The surface this binder covers is mixed. A strand near the start of the target's chain offers exposed backbone, a lysine and a phenylalanine. Beside it, helices add more phenylalanines and isoleucines, with an aspartate and further lysines among them. The target is an addiction module toxin of the RelE/StbE family, from bacteria; such toxins are typically held in check by a partner antitoxin. The binder is a nanobody, a single antibody domain that reaches its target mainly through three loops, CDR1 to CDR3. Structures and binding changes here are all computed; nothing has been measured.

Residues are numbered sequentially along each chain, so nanobody positions may differ from standard antibody numbering.

Target sequence: MTAYKFVTTTTFDKEFKKLDKNVQKIIAKYIKSNLINSTNPFLKGKALTANLKGIWRYRIMNYRLLVEIKEEKFIIKALSIGHRREIYNLK

Starting nanobody, the first current lead: QVQLAESGGGLVQPGGSLRLSCSASGGIFDLYSFGWYRQAPGKQRELVASIAPKALGITNYADSVKGRFTISRDNVEKRVYLEMNNLKPEDTAVYYCNAAYDTEEYWGQGTQVTVSS

The two are predicted to dock like this:
Amino acid sequence: MTAYKFVTTTTFDKEFKKLDKNVQKIIAKYIKSNLINSTNPFLKGKALTANLKGIWRYRIMNYRLLVEIKEEKFIIKALSIGHRREIYNLK
Amino acid sequence: QVQLAESGGGLVQPGGSLRLSCSASGGIFDLYSFGWYRQAPGKQRELVASIAPKALGITNYADSVKGRFTISRDNVEKRVYLEMNNLKPEDTAVYYCNAAYDTEEYWGQGTQVTVSS
Repeated sequence: MTAYKFVTTTTFDKEFKKLDKNVQKIIAKYIKSNLINSTNPFLKGKALTANLKGIWRYRIMNYRLLVEIKEEKFIIKALSIGHRREIYNLK
Repeated sequence: QVQLAESGGGLVQPGGSLRLSCSASGGIFDLYSFGWYRQAPGKQRELVASIAPKALGITNYADSVKGRFTISRDNVEKRVYLEMNNLKPEDTAVYYCNAAYDTEEYWGQGTQVTVSS
């Protein structure tokens, strides 16, 4: 099985850095278990509808992770991470 | 803007070991995800191992190398390593270092690994 590479963005990095250290560890463990080491990274995600091709949302406690999954390149790119009330206003 | 240079390839007997090194210059090393890819003649390039940016610390491996290969990063010296143990003839390939962050992606020129008796 070909491995997926996990890549981050400027937006994700800024948002992730603001999170408590314990929350950071929980999110990192979730990414490893459910996206990277999973046989089906789409299983626990929700594809966002219309005009957001390849964008998936994952629920991690009260936080939401947005990623782009580039299946043909085996890349998962983290776009944003934030509290569920804040994820819809990604800036 | 990031430049990658691989070293450590060579000819080795089956069961042997090699350590590949990739030096990275330019950019902010800690932000990059790094990967080792390999390409054998007539085959598609495949991701062998990857290591996430410093903040995450996640590693991943292709099934064909799990338990034999280890990727690591030295954030002080700005180097990425691939420790390859119990090498097999099917590991013969050109190995490439890759760096990625946001919309940026960079490749090294590759280093040849040949596993033959």

## Ala52→Pro / Thr59→Ser

Both positions belong to CDR2. In the starting design, Ala52 only grazes the target's Phe6, and Thr59 lightly touches Lys32 and Ile36 on a helix. Can two modest edits at the margin improve the fit?

Prediction: computed binding goes down, and the starting design remains the current lead. Pro52 now rests against Ile36, and the binder's Asn60 gains contacts, but Ile58 loses Ala28 and Ile31. The lost greasy contacts may outweigh the gains, though the two edits can't be separated.

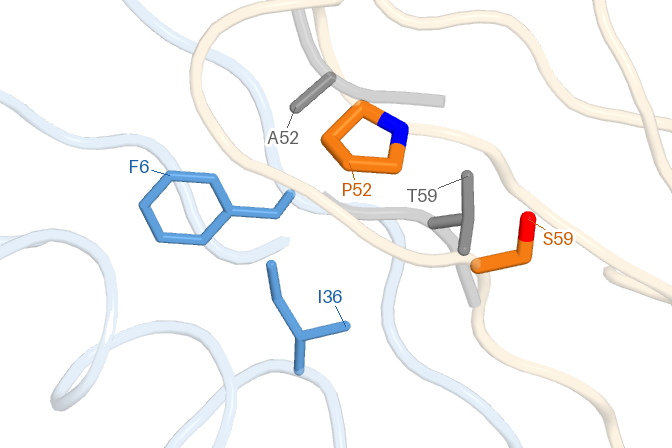
Ala52→Pro / Thr59→Ser, with the old side chains in gray, the new ones in orange and the target's Phe6 and Ile36 in blue. The close-ups each come from a single predicted structure, whose polar contacts are dashed; some don't hold up in repeat predictions, and the text doesn't count them.

## Leu56→Asn

Leu56, also in CDR2, sits against the target's Phe6 and Phe16, one greasy side chain against two aromatic rings. What happens when a polar side chain of similar size takes its place?

Prediction: this variant ranks far lower, so Leu56 stays. The model finds no reliable placement for it, which leaves no new contacts to read. A likely reason is that Asn offers the phenylalanines much less hydrophobic surface.

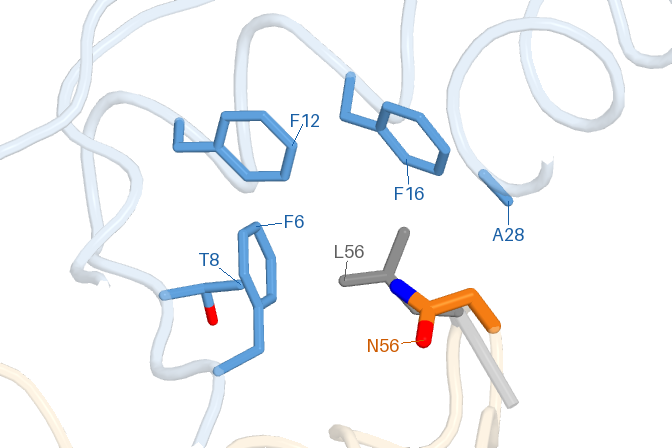
Leu56→Asn, laid onto the current lead's pose, near the target's Phe6, Phe12 and Phe16.

## Leu56→Arg / Tyr101→Lys

This variant returns to Leu56 and its two phenylalanines, and adds an edit in CDR3. There, Tyr101 lies against Thr8 and Thr9 and hydrogen-bonds to Thr10 and Asp13. Could two long, positively charged side chains serve this surface, which includes an aspartate?

Prediction: the pair is expected to reduce affinity strongly, and neither edit is kept. No trustworthy pose emerges. Charge facing the phenylalanines may be part of the problem, but the variant doesn't show which edit does the damage.

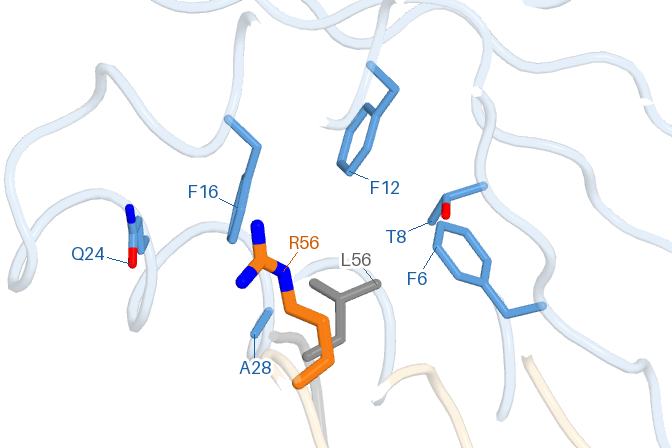
Leu56→Arg, laid onto the current lead's pose, with the target's Phe6, Phe12 and Phe16.

## Ala52→Ile

Ala52 again, this time alone. It makes only light contact with Phe6, so would a larger greasy side chain make more of that neighbor?

Prediction: predicted affinity is much lower, and Ala52 stays in the current lead. The model can't place this variant with confidence. Ile may simply be too bulky for the space at this position.

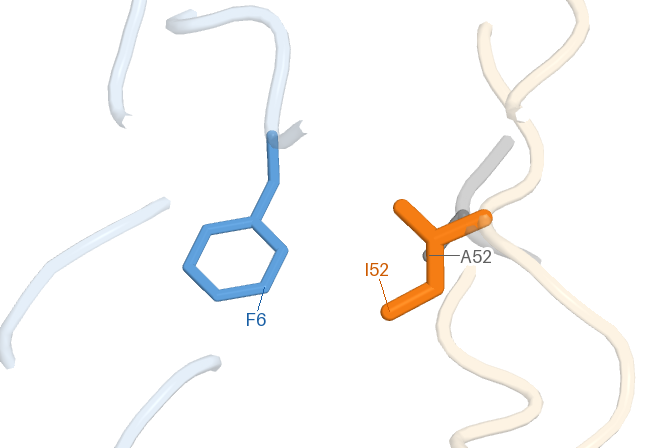
Ala52→Ile beside the target's Phe6.

## Leu31→Ile / Asp102→Val

Leu31 in CDR1 touches Thr8 and Asp13 only lightly. Asp102 in CDR3 is far busier: its backbone hydrogen-bonds to the backbone of Thr8 and to Lys77, while its side chain hydrogen-bonds to Thr10, including that residue's backbone. It also lies against Thr9. How much rides on this pair?

Prediction: computed binding goes down by a large margin, and both original residues remain. The binding mode is no longer predicted reliably. Val can't replace the hydrogen bonds of the Asp side chain, a plausible cause, although Leu31→Ile was changed at the same time.

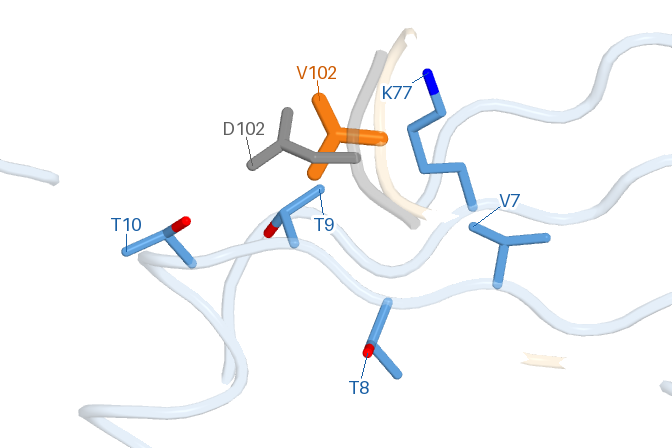
Asp102→Val, laid onto the current lead's pose, with the target's Thr8, Thr9, Thr10 and Lys77.

## Thr103→Ser

Next along CDR3, Thr103 just brushes the target's Lys77. Does removing one methyl group matter here?

Prediction: computed binding holds about level, and the current lead keeps Thr103. Ser103 brushes Lys77 in the same way. A small change to a residue with so little contact probably leaves the interface much as it was.

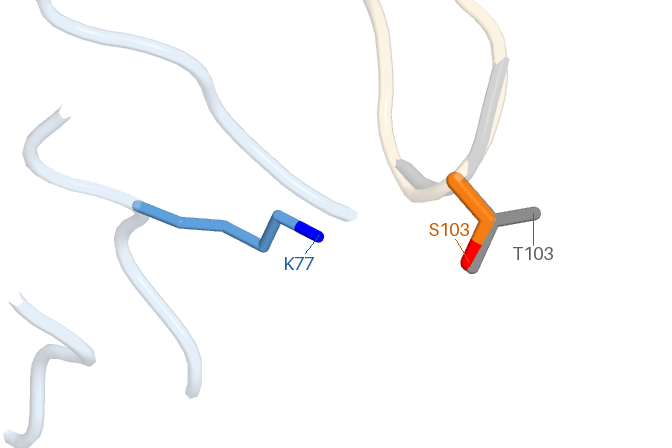
Thr103→Ser beside the target's Lys77.

## Ile58→Val

Ile58 in CDR2 packs against a helical patch of the target made up of Ala28, Ile31, Lys32 and Ile36. Does the slightly smaller Val fill that patch as well?

Prediction: the variant ranks about even with the current lead, which stays unchanged. Val58 keeps Lys32 and Ile36 but loses Ala28 and Ile31. Elsewhere, Leu56 picks up Ala28 while Ala55 gives up Phe16. Val is still hydrophobic, which may be enough to hold the patch.

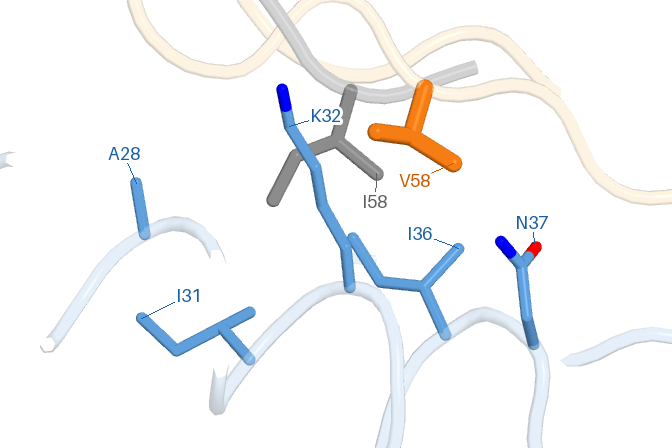
Ile58→Val against the target's Ala28, Ile31, Lys32 and Ile36.

## Ser33→Gly

Ser33 in CDR1 uses its side chain to hydrogen-bond to the backbone of Phe6, and it also lies against Val7. What is that small side chain worth?

Prediction: the edit is expected to reduce affinity, so Ser33 is retained. Gly33 makes only faint contact with Lys5, Phe6 and Val7. Tyr37 also loses its hydrogen bond to Lys5, and Ala55 and Ala100 lose their packing. Gly has no side chain with which to make the hydrogen bond, the simplest explanation for the drop.

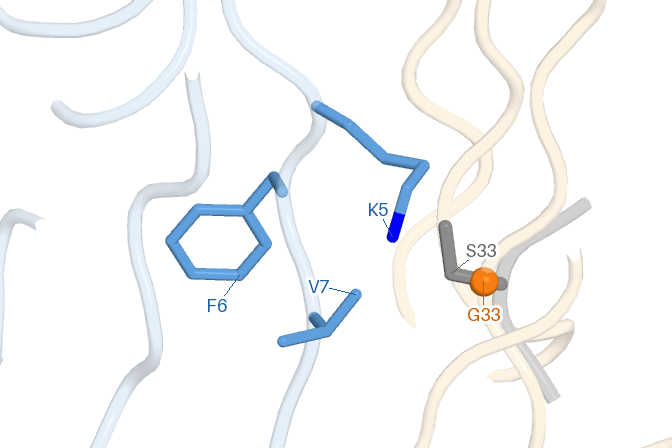
Ser33→Gly near the target's Lys5, Phe6 and Val7.

## Pro53→Thr

Pro53 in CDR2 rests on the target's Thr8. Would a threonine, with a hydroxyl to offer, suit that neighbor better?

Prediction: predicted affinity is far lower, and Pro53 stays. The model no longer settles on a dependable pose. One modest contact with Thr8 doesn't account for so large a drop, so the cause remains open.

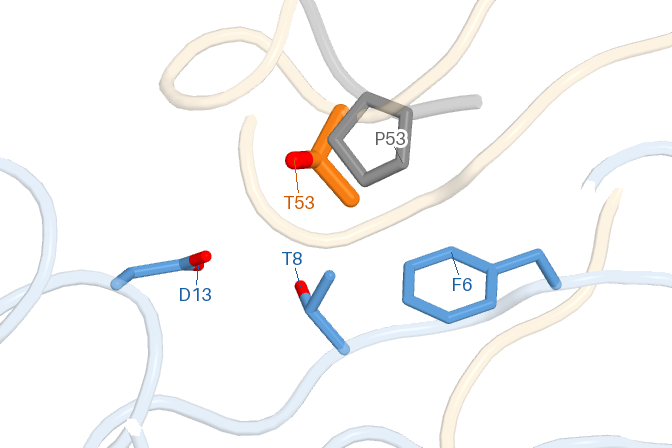
Pro53→Thr near the target's Phe6, Thr8 and Asp13.

## Ser50→Lys

Ser50, at the start of CDR2, packs against the target's Lys5. Can a long, charged side chain work in the same spot?

Prediction: this variant ranks far lower, and Ser50 remains. No pose is convincing enough to interpret. Placing one lysine beside another brings like charges together, a probable source of trouble, and Lys is also much larger than Ser.

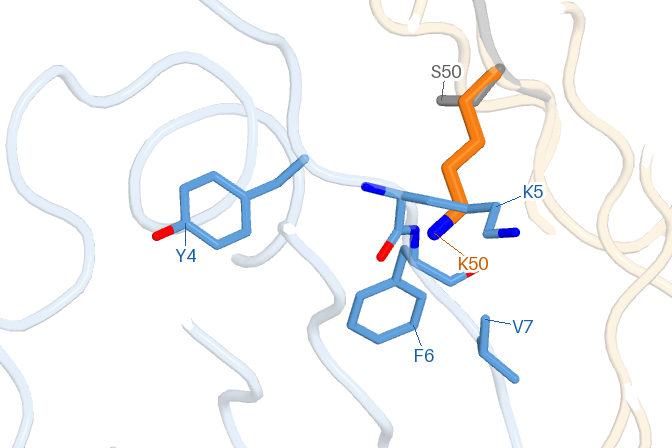
Ser50→Lys, laid onto the current lead's pose, with the target's Lys5 and Phe6.

## Ala55→Ile / Ala100→Glu

Ala55 in CDR2 sits against Phe16 on a target helix, while Ala100 in CDR3 sits against Val7 on the strand. One edit adds greasy bulk and the other adds negative charge. Does either addition find something to work with?

Prediction: computed binding goes up, and both edits enter the current lead. Ile55 touches Asp13 as well as Phe16. Glu100 keeps Val7 and forms a salt bridge with Lys5, while the binder's Glu105 loses its own salt bridge to that lysine. Extra hydrophobic contact and a well-matched charge could both help, but the two contributions aren't separated.

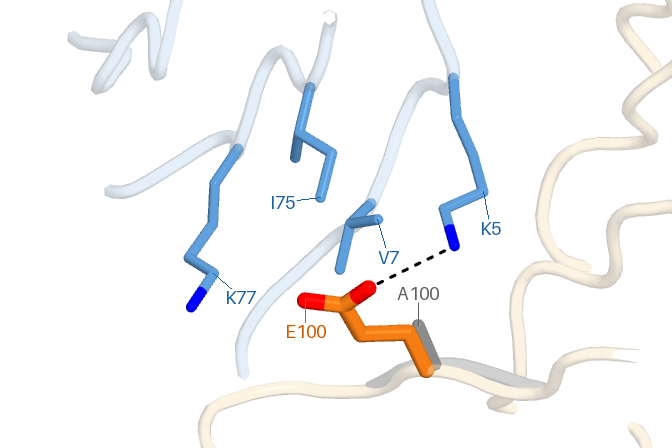
Ala100→Glu near the target's Lys5 and Val7.

## Tyr101→Thr

In the new lead, Tyr101 is still the original residue. In the starting design it packs on Thr8 and Thr9 and hydrogen-bonds to Thr10 and Asp13. Can the much smaller Thr, which keeps a hydroxyl, do the same job?

Prediction: the edit is expected to reduce affinity sharply, and Tyr101 stays. The model gives no reliable pose. Thr lacks both the reach and the aromatic ring of Tyr, so a hydroxyl alone is probably not enough.

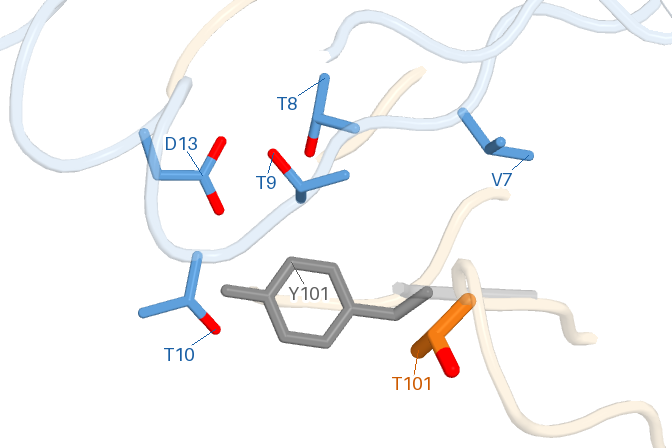
Tyr101→Thr near the target's Thr8, Thr9, Thr10 and Asp13.

## Leu56→Ile

Leu56 still faces Phe6 and Phe16. Ile has the same size and greasiness but a different shape. Does the shape matter?

Prediction: there is no clear change in computed binding, and Leu56 remains. Ile56 keeps both phenylalanines and adds Phe12. Two hydrophobic side chains of equal size seem to be nearly interchangeable here.

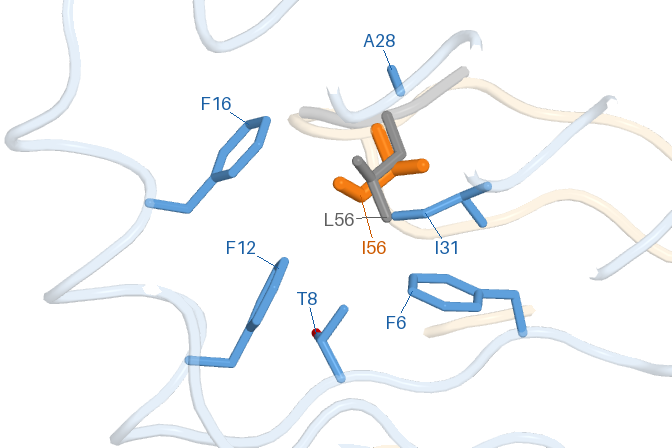
Leu56→Ile among the target's Phe6, Phe12 and Phe16.

## Asn98→Ile

Asn98 in CDR3 hydrogen-bonds to the target's Lys5. What if a greasy side chain stands there instead?

Prediction: computed binding goes down heavily, and Asn98 is kept. The complex can't be modelled with confidence. Ile can't form a side-chain hydrogen bond, so Lys5 would lose a polar partner, which may explain at least part of the fall.

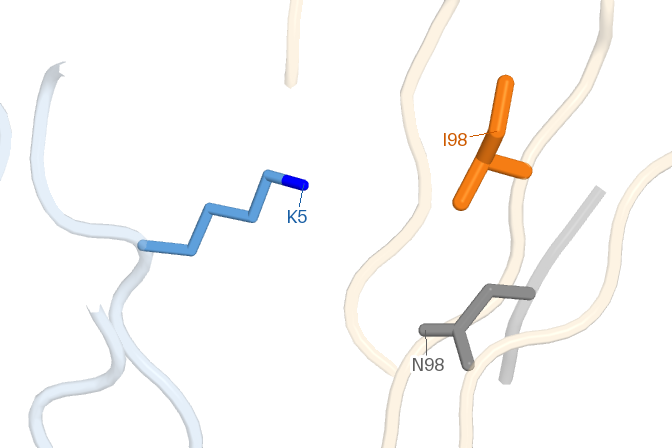
Asn98→Ile beside the target's Lys5.

## Pro53→Tyr / Tyr101→Thr

This variant shifts the tyrosine: Pro53, which rests on Thr8, becomes Tyr, while Tyr101, with its contacts to Thr8, Thr9, Thr10 and Asp13, becomes Thr. Can an aromatic ring in CDR2 stand in for one in CDR3?

Prediction: the pair ranks far lower, and the current lead is unchanged. Again, no pose can be trusted. Tyr101→Thr brings a similarly large drop by itself, so a tyrosine at position 53 evidently doesn't rescue it.

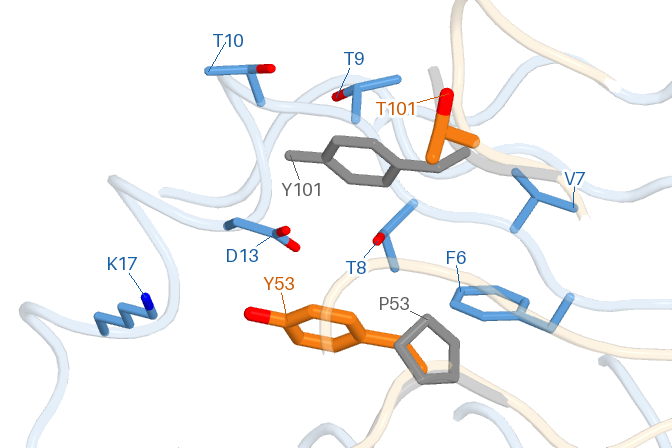
Pro53→Tyr / Tyr101→Thr, laid onto the current lead's pose, with the target's Thr8, Thr10 and Asp13.

## Tyr101→His

Tyr101 once more, with its packing on Thr8 and Thr9 and its hydrogen bonds to Thr10 and Asp13. His is smaller than Tyr, but it is both aromatic and polar. Is that combination enough?

Prediction: predicted affinity is higher, and His101 joins Ile55 and Glu100 in the current lead. His101 keeps a hydrogen bond to Asp13 but gives up the other listed contacts, while Leu56 gains Ala28. The contacts alone don't explain the gain. His can carry a positive charge, which might suit Asp13, but that is only a possibility.

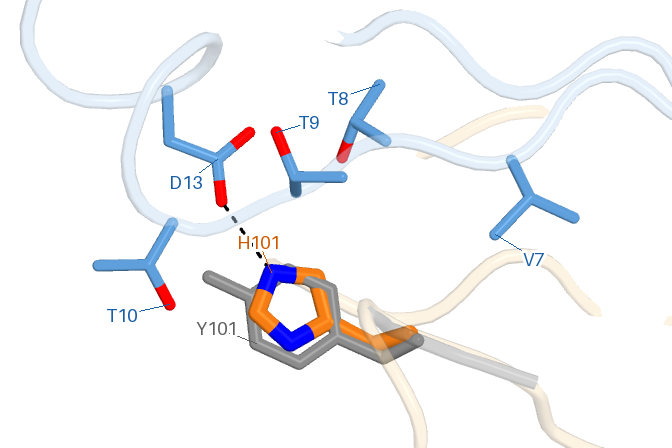
Tyr101→His near the target's Thr8, Thr10 and Asp13.

## Leu56→Tyr

In the current lead, Leu56 packs on Phe6, Phe16 and Ala28. Tyr brings a larger, aromatic side chain with a hydroxyl. Does the pocket of phenylalanines accept it?

Prediction: the variant ranks higher and becomes the current lead. Tyr56 reaches Phe6, Thr8, Phe12 and Phe16, and hydrogen-bonds to Asp13. Ile55 gains Lys17 and Ile58 gains Phe6, while Pro53 loses Thr8 and Ile58 loses Lys32. An aromatic ring among phenylalanines, with a polar group near Asp13, is a reasonable explanation.

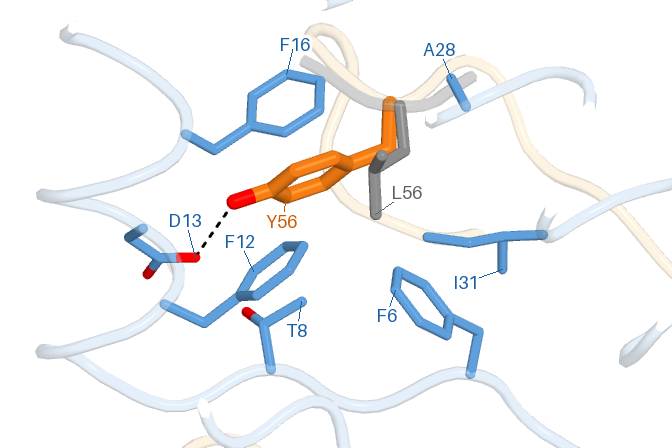
Leu56→Tyr among the target's Phe6, Phe12, Asp13 and Phe16.

## What this target wants from a binder

The best design carries four edits, Ala55→Ile, Leu56→Tyr, Ala100→Glu and Tyr101→His, and its computed binding is far above that of the starting design.

Final nanobody: QVQLAESGGGLVQPGGSLRLSCSASGGIFDLYSFGWYRQAPGKQRELVASIAPKIYGITNYADSVKGRFTISRDNVEKRVYLEMNNLKPEDTAVYYCNAEHDTEEYWGQGTQVTVSS

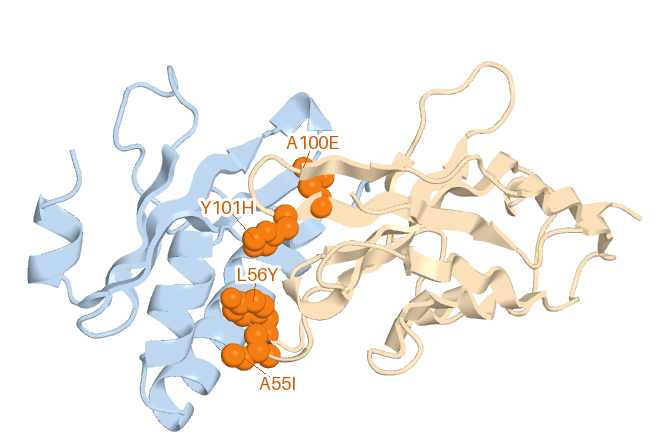
The whole final complex, with the target in pale blue, the nanobody in pale orange and the edited side chains as orange spheres.

The predictions favor a greasy, preferably aromatic, side chain at position 56, facing Phe6, Phe12 and Phe16. Leu and Ile serve about equally, Tyr does better, and Asn does badly; Arg also fails, though only alongside a second edit. Position 58 wants a hydrophobic residue against the helical patch, and Val is about as good as Ile.

Around Lys5, the predictions favor polar or negatively charged partners. Asn98 looks important, Ser50 should not become Lys, and Glu100 supplies a salt bridge. Glu100 arrived together with Ile55, so their shared gain can't be divided between them.

Position 101 favors an aromatic side chain that can hydrogen-bond to Asp13: His ranks above Tyr, and Thr falls far behind. Ser33 is worth keeping for its hydrogen bond to the backbone of Phe6. Asp102, with its many hydrogen bonds, also looks worth keeping, although it was tested only together with Leu31.

The predictions advise against bulk at Ala52 and against replacing Pro53 with Thr, even though neither residue touches much of the target. Light contact is therefore no guarantee that a position is free to change, although Thr103 does appear to tolerate Ser.